The site on this target, a type II toxin-antitoxin system PemK/MazF family toxin from Alphaproteobacteria, posed a problem of mixed chemistry. Its strands and loops placed aromatic and aliphatic side chains beside arginines, lysines and small polar residues, so a binder had to cover greasy surface while accommodating charge. All structures and outcomes described here were computed, and none was measured in a laboratory.

The target sequence was: MTGYDRYDVLTALFPFVDIPQRKPRPILVLSTAAFNAAHGHLIAAMITTGAGSRWPSDHAIADLAAAGLQHPSVIRWKLFTLGFGQIGRRIGALAEAERHAVRARLDAILYGAPEATAPAHPGARAQPEDP

The starting design, an 80-residue helical minibinder, was: QSLLEEVEEFSRNIFGMSKAEFRRKVAYFKSELRQFAREIEGSGDQEAEDALHEAGFDLQQSMNAYAAYLVAIGEPDDDQ

This is the structural model for those sequences.
Amino acid sequence: MTGYDRYDVLTALFPFVDIPQRKPRPILVLSTAAFNAAHGHLIAAMITTGAGSRWPSDHAIADLAAAGLQHPSVIRWKLFTLGFGQIGRRIGALAEAERHAVRARLDAILYGAPEATAPAHPGARAQPEDP
Amino acid sequence: QSLLEEVEEFSRNIFGMSKAEFRRKVAYFKSELRQFAREIEGSGDQEAEDALHEAGFDLQQSMNAYAAYLVAIGEPDDDQ
């Protein structure tokens, strides 16, 4: 299990303060397979049931079975990097039908909404997924 | 206000906090998280377990960010 790719849902141990009850948690891979393989690390977003806090930017995961999830869950945009040594296993992937919306939300968070008056870039035809 | 929300609010307010106040808040939240972990042990309550893990993650990120902040302002914590 060495190839992790964007939109994989993995289990991972989060690095956080010492408390006695830690369990692997689901994460969504955001970084490309090429980046992941080159660095032995990946960039991910947290997946959580979301109770106890309200984040308006959460993406409610529609296809839980595809993602390998047993409970209603959201993508919460608490982003982090992890080395492969903290990853348990792949449990699924974000369903294809949801990827466009998730990508658009991530782009808006990182780069802002597209400018309303900006023309289409001449080279902005179907592009490969961002790295 | 839930414990996770309290940690999230703390995380937004760490830059400019004195070292003494930061350490006191971290100790407080570590104690609260340990208590919460004991309360939910074996419960099977996925929402509570997620809230615990999110709060622990946020607290660790705050500790990392505060250390970087101290370096940036020329006051690294030499007590480590």

Each step made one mutation in the binder and was compared with the incumbent, the best design up to that point.

## Step 1: A51I

The binder's Ala51, in helix 3, only grazed the target's own Ala51. Once A51I was made, the binder was predicted to grip more tightly, and this design became the incumbent. The isoleucine packed against target Ala51 and Gly52, probably covering loop surface that a methyl group could not reach.

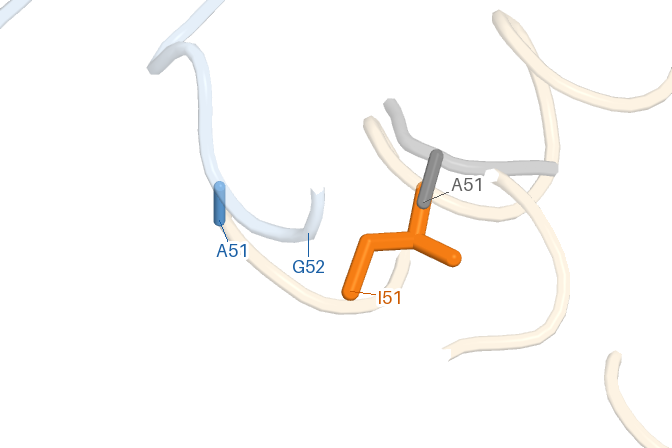
A51I beside target Ala51 and Gly52, with the old side chain in gray, the new one in orange and target residues in blue. Dashes in these pictures mark polar contacts in a single prediction; the description keeps to bonds found in a majority of the models.

## Step 2: K30Y

Lys30, in binder helix 2, rested against target Val17. With K30Y, the binder was expected to bind about as tightly, so the incumbent stayed. The tyrosine kept Val17, reached target Asp18 and Ile19, and hydrogen-bonded to the Asp18 backbone, but these additions brought no evident benefit.

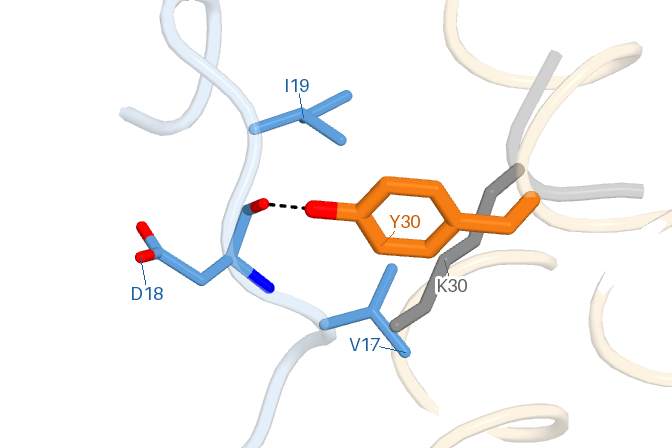
K30Y with target Val17, Asp18 and Ile19.

## Step 3: F57W

Phe57, in binder helix 3, lay against target Phe14, Pro15, Met46, Lys78 and Phe80. The F57W variant was modelled as binding about as strongly as the incumbent and was not adopted. Tryptophan touched the same residues, suggesting that this largely hydrophobic patch accepted a larger ring without rewarding it.

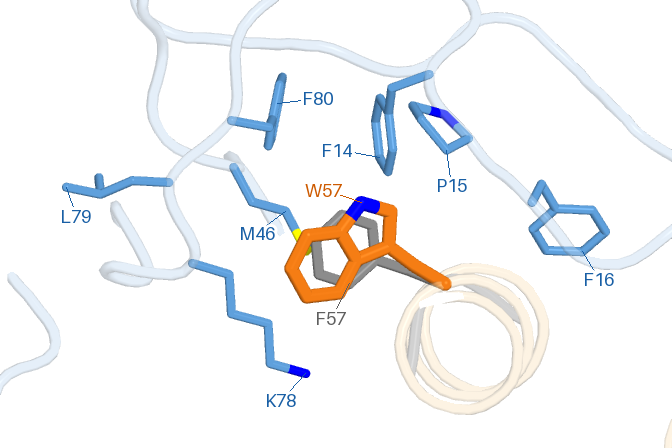
F57W among target Phe14, Pro15, Met46, Lys78 and Phe80.

## Step 4: E54D

The binder's Glu54, in helix 3, packed against target Met46 and Thr48, hydrogen-bonded to Thr48, and formed salt bridges with Arg76 and Lys78. After E54D, the predicted grip was far looser, and glutamate stayed. Aspartate kept the Met46 contact and the hydrogen bond but lost the salt bridges. Being a methylene shorter, it probably could not carry its charge far enough.

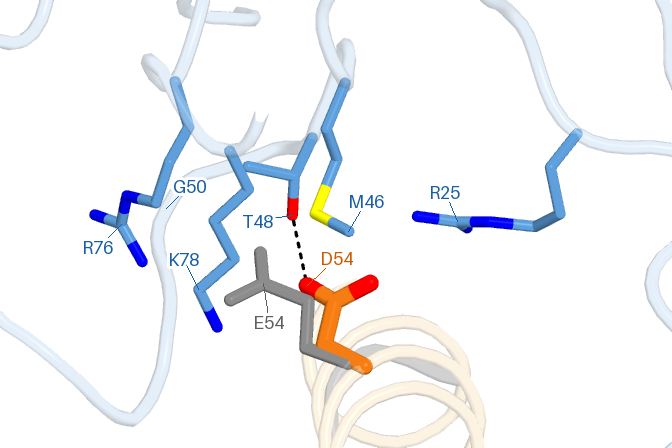
E54D with target Met46, Thr48, Arg76 and Lys78.

## Step 5: F57K

F57K placed lysine where the binder's phenyl ring met the patch around target Phe14 and Met46. Binding was expected to be much weaker, and the mutation was dropped. Lysine touched only target Phe14 and Phe80. It likely covered the patch poorly while bringing positive charge near target Lys78.

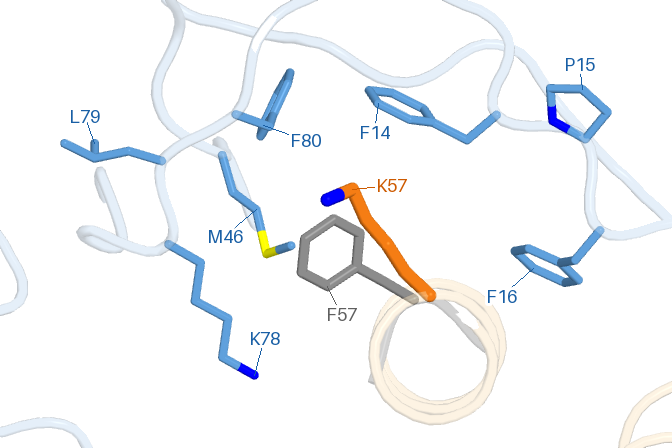
F57K with target Phe14, Met46, Lys78 and Phe80.

## Step 6: R34V

Arg34, in binder helix 2, leaned on target Ile19. The R34V design was computed to bind about as strongly as the incumbent, which remained in place. Valine also met Ile19, so this contact apparently needed neither length nor charge.

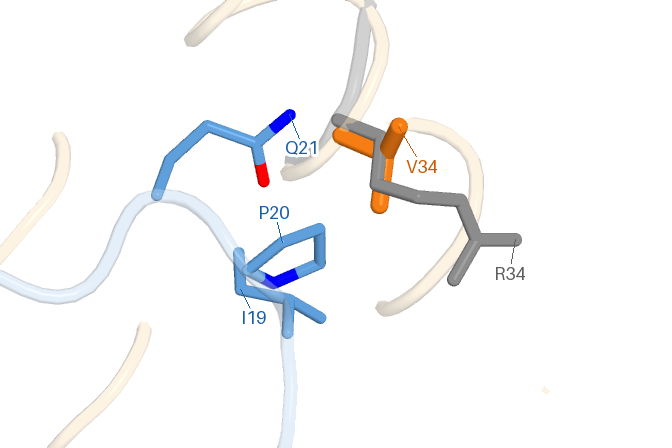
R34V near target Ile19, Pro20 and Gln21.

## Step 7: H53N

The binder's His53, in helix 3, packed against target Phe16, Lys23 and Arg25 and hydrogen-bonded to the Lys23 backbone. Once H53N was made, the predicted grip was about as tight as before, and histidine was retained. Asparagine touched only Arg25, which suggested that the ring's other contacts were dispensable.

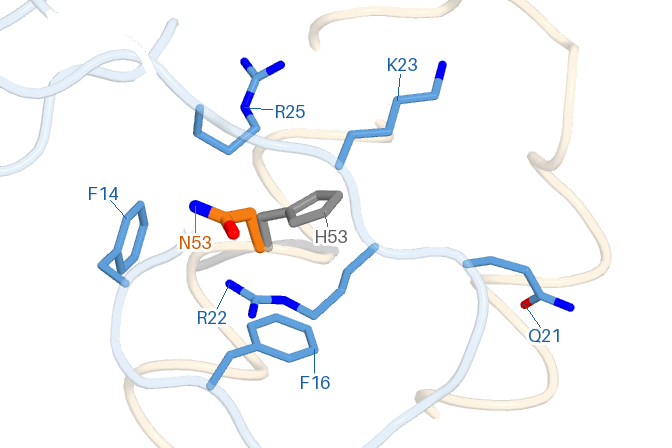
H53N with target Phe16, Lys23 and Arg25.

## Step 8: H53I

H53I put a branched hydrocarbon in place of the same binder histidine, beside target Phe16, Lys23 and Arg25. The binder was expected to bind less tightly, and the incumbent stood. Isoleucine packed against target Phe14 and Arg25, while a backbone hydrogen bond between binder Gly56 and target Val17 disappeared. Since asparagine had been tolerated, lost polarity or a disturbed target loop seemed a likelier cause than the missing ring.

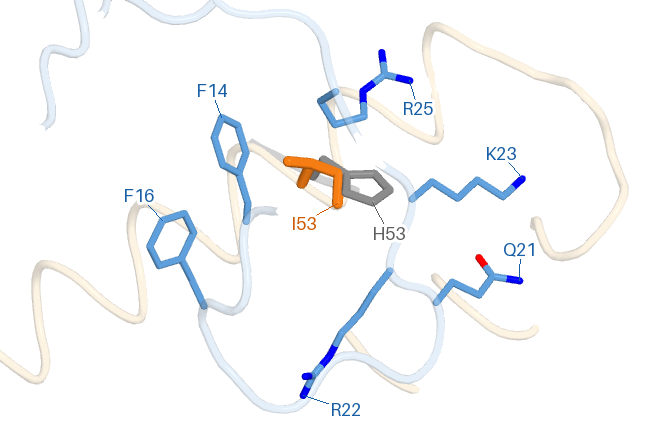
H53I with target Phe14, Phe16, Lys23 and Arg25.

## Step 9: E54Q

E54Q exchanged the binder carboxylate that paired with target Arg76 and Lys78 for an amide. Modelled binding was far weaker, and the mutation was discarded. Glutamine still packed against target Met46 and Thr48 and hydrogen-bonded to Thr48, Arg76 and Lys78. Together with E54D, this implied that the position needed both reach and negative charge.

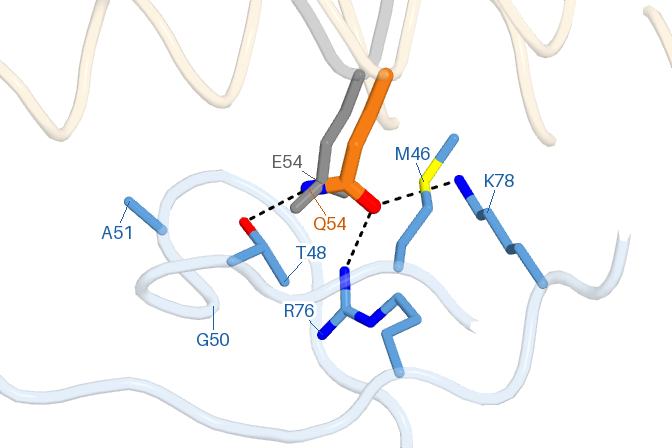
E54Q with target Met46, Thr48, Arg76 and Lys78.

## Step 10: F57R

F57R replaced the binder ring lying across target Phe14, Pro15, Met46, Lys78 and Phe80. The binder was predicted to hold far more loosely, so phenylalanine stayed. Arginine reached target Phe14, Phe16, Met46 and Phe80 but not Pro15 or Lys78. As with lysine, a cation seemed ill suited to a greasy patch bordered by positive charge.

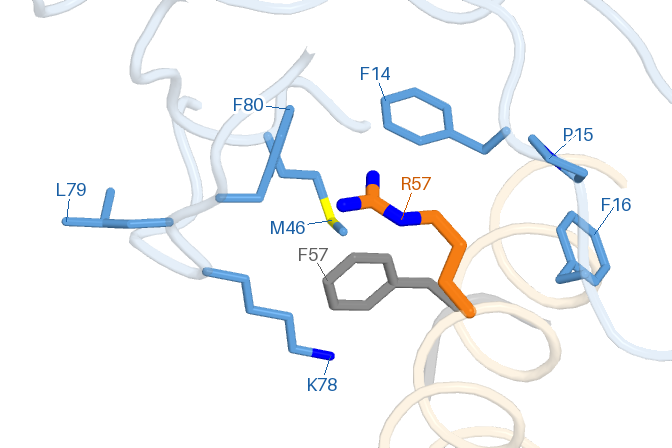
F57R with target Phe14, Phe16, Met46 and Phe80.

## Step 11: H53W

H53W enlarged the binder ring that sat against target Phe16, Lys23 and Arg25. Expected binding was weaker, and the incumbent was kept. Tryptophan packed against target Phe14, Phe16, Arg25 and Met46, but binder Phe57 lost target Pro15, and the bond from binder Gly56 to target Val17 vanished again. Its bulk may have displaced that loop, as isoleucine's branching might have done.

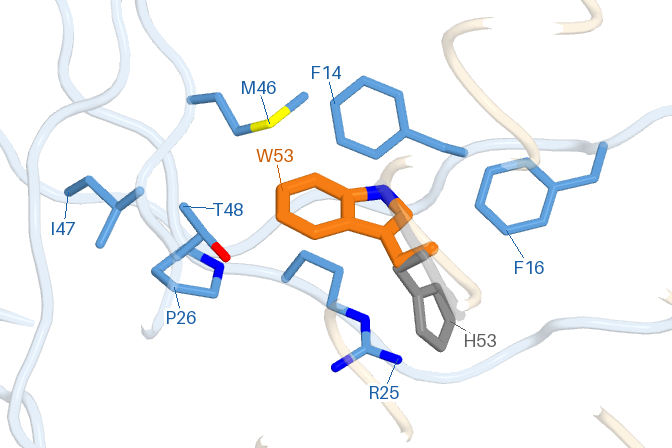
H53W with target Phe14, Phe16, Arg25 and Met46.

## Step 12: E54I

E54I made a nonpolar residue of the binder glutamate that contacted target Met46, Thr48, Arg76 and Lys78. The variant was computed to bind far more weakly and was set aside. Isoleucine touched only Thr48, and binder Ser2 lost its hold on target Gly52. Hydrocarbon apparently could not stand in for an acid facing basic residues.

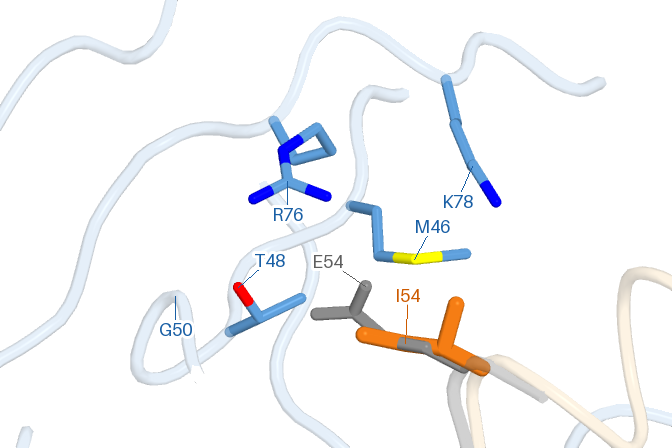
E54I with target Met46, Thr48, Arg76 and Lys78.

## Step 13: E5S

Glu5, in binder helix 1, lay against target Gly52 and Ser53. After E5S, the predicted grip was looser, and the incumbent was unchanged. Serine merely brushed Gly52, so the longer side chain had probably helped seat this helix on the loop.

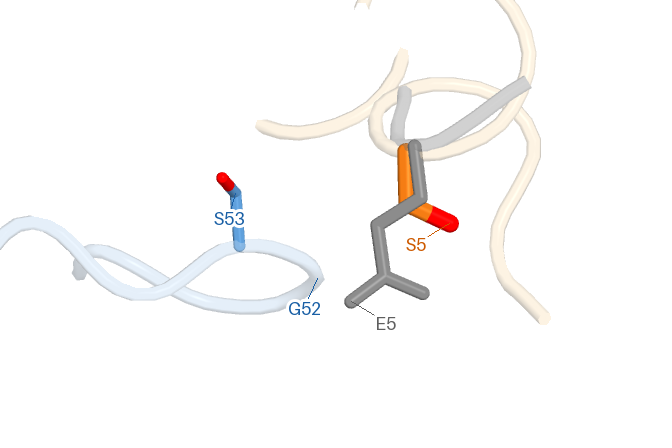
E5S beside target Gly52 and Ser53.

## Step 14: E47D

Glu47, in binder helix 3, packed against target Ala51. With E47D, the binder was expected to bind more tightly, and this design became the incumbent. Aspartate kept that contact and hydrogen-bonded to target Thr49, its shorter chain perhaps positioning the carboxylate better. The gain came even though binder Asp50 gave up its side-chain bond to Thr49 and binder Glu54 its salt bridge to target Lys78.

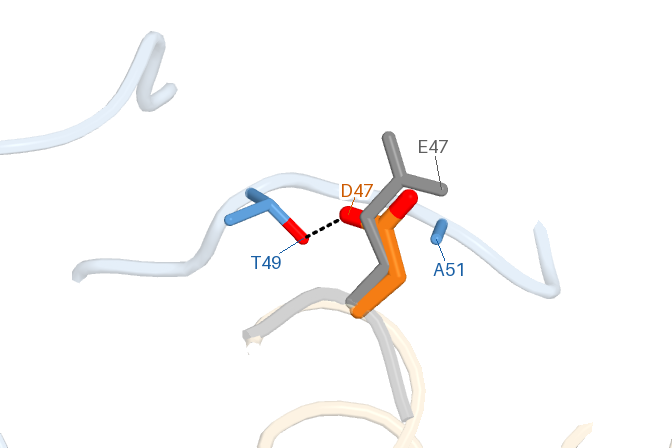
E47D with target Thr49 and Ala51.

## Step 15: F57I

In the new incumbent, binder Phe57 still covered target Phe14, Pro15, Met46, Lys78 and Phe80. The F57I variant was modelled as binding more weakly and was not kept. Isoleucine reached only target Phe14 and Phe16. Hydrophobicity alone thus seemed insufficient without a broad aromatic face.

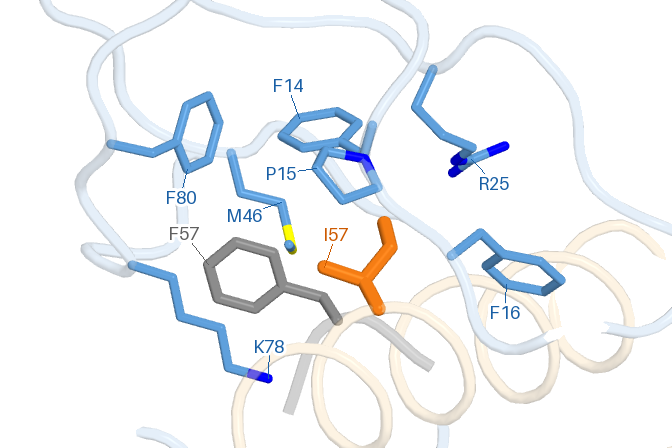
F57I with target Phe14, Phe16, Met46 and Phe80.

## Step 16: L33I

Leu33, in binder helix 2, made only glancing contact with target Val17 and Ile19. Once L33I was made, the predicted grip loosened, and leucine stayed. Isoleucine packed against Ile19, but binder Arg34 and Ala37 lost target Ile19 and Gln21, respectively. Branching near the backbone may have shifted the helix, although the contacts did not settle the cause.

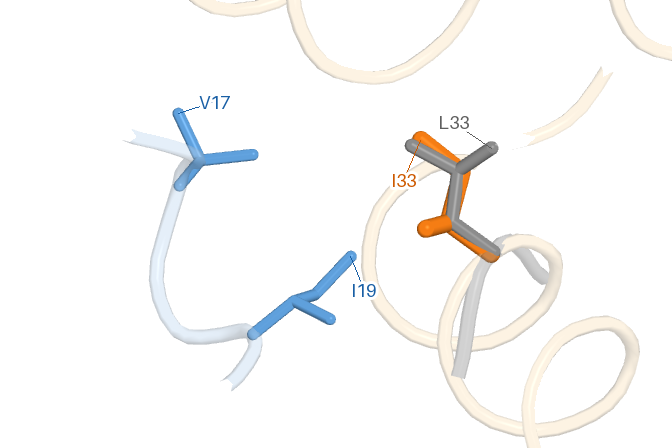
L33I with target Val17 and Ile19.

## The resulting design

The best design overall carried A51I and E47D. It was predicted to bind far better than the starting design, with a confidently modelled interface.

Its sequence was: QSLLEEVEEFSRNIFGMSKAEFRRKVAYFKSELRQFAREIEGSGDQDAEDILHEAGFDLQQSMNAYAAYLVAIGEPDDDQ

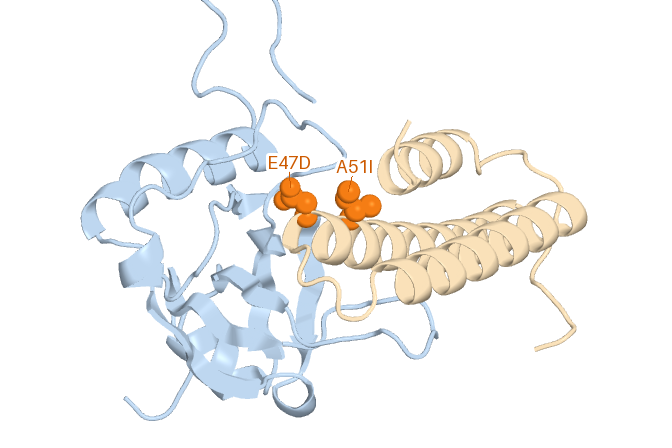
The final complex, with the target in pale blue, the binder in pale orange and the side chains that differ from the start as orange spheres.

## What the predictions favored

Binder helix 3 carried most of the interface. The predictions favored glutamate at position 54, facing target Arg76 and Lys78, and an aromatic ring at 57, over target Phe14, Met46 and Phe80. Along the target loop from Thr49 to Ser53, they preferred aspartate at binder position 47, isoleucine at 51 and glutamate over serine at 5. Position 53 suited a modest polar residue, either histidine or asparagine, while 30 and 34 tolerated the substitutions tried. Binder Glu8, Glu49, Asp50 and Asp58 also paired with basic target residues, but their importance went untested.

The predictions argued most strongly against shortening or neutralizing binder Glu54 and against placing a cation at 57. They also disfavored isoleucine at 33, 53 or 57 and tryptophan at 53. Added contacts alone did not ensure tighter predicted binding, and both gains came from modest adjustments beside the same target loop.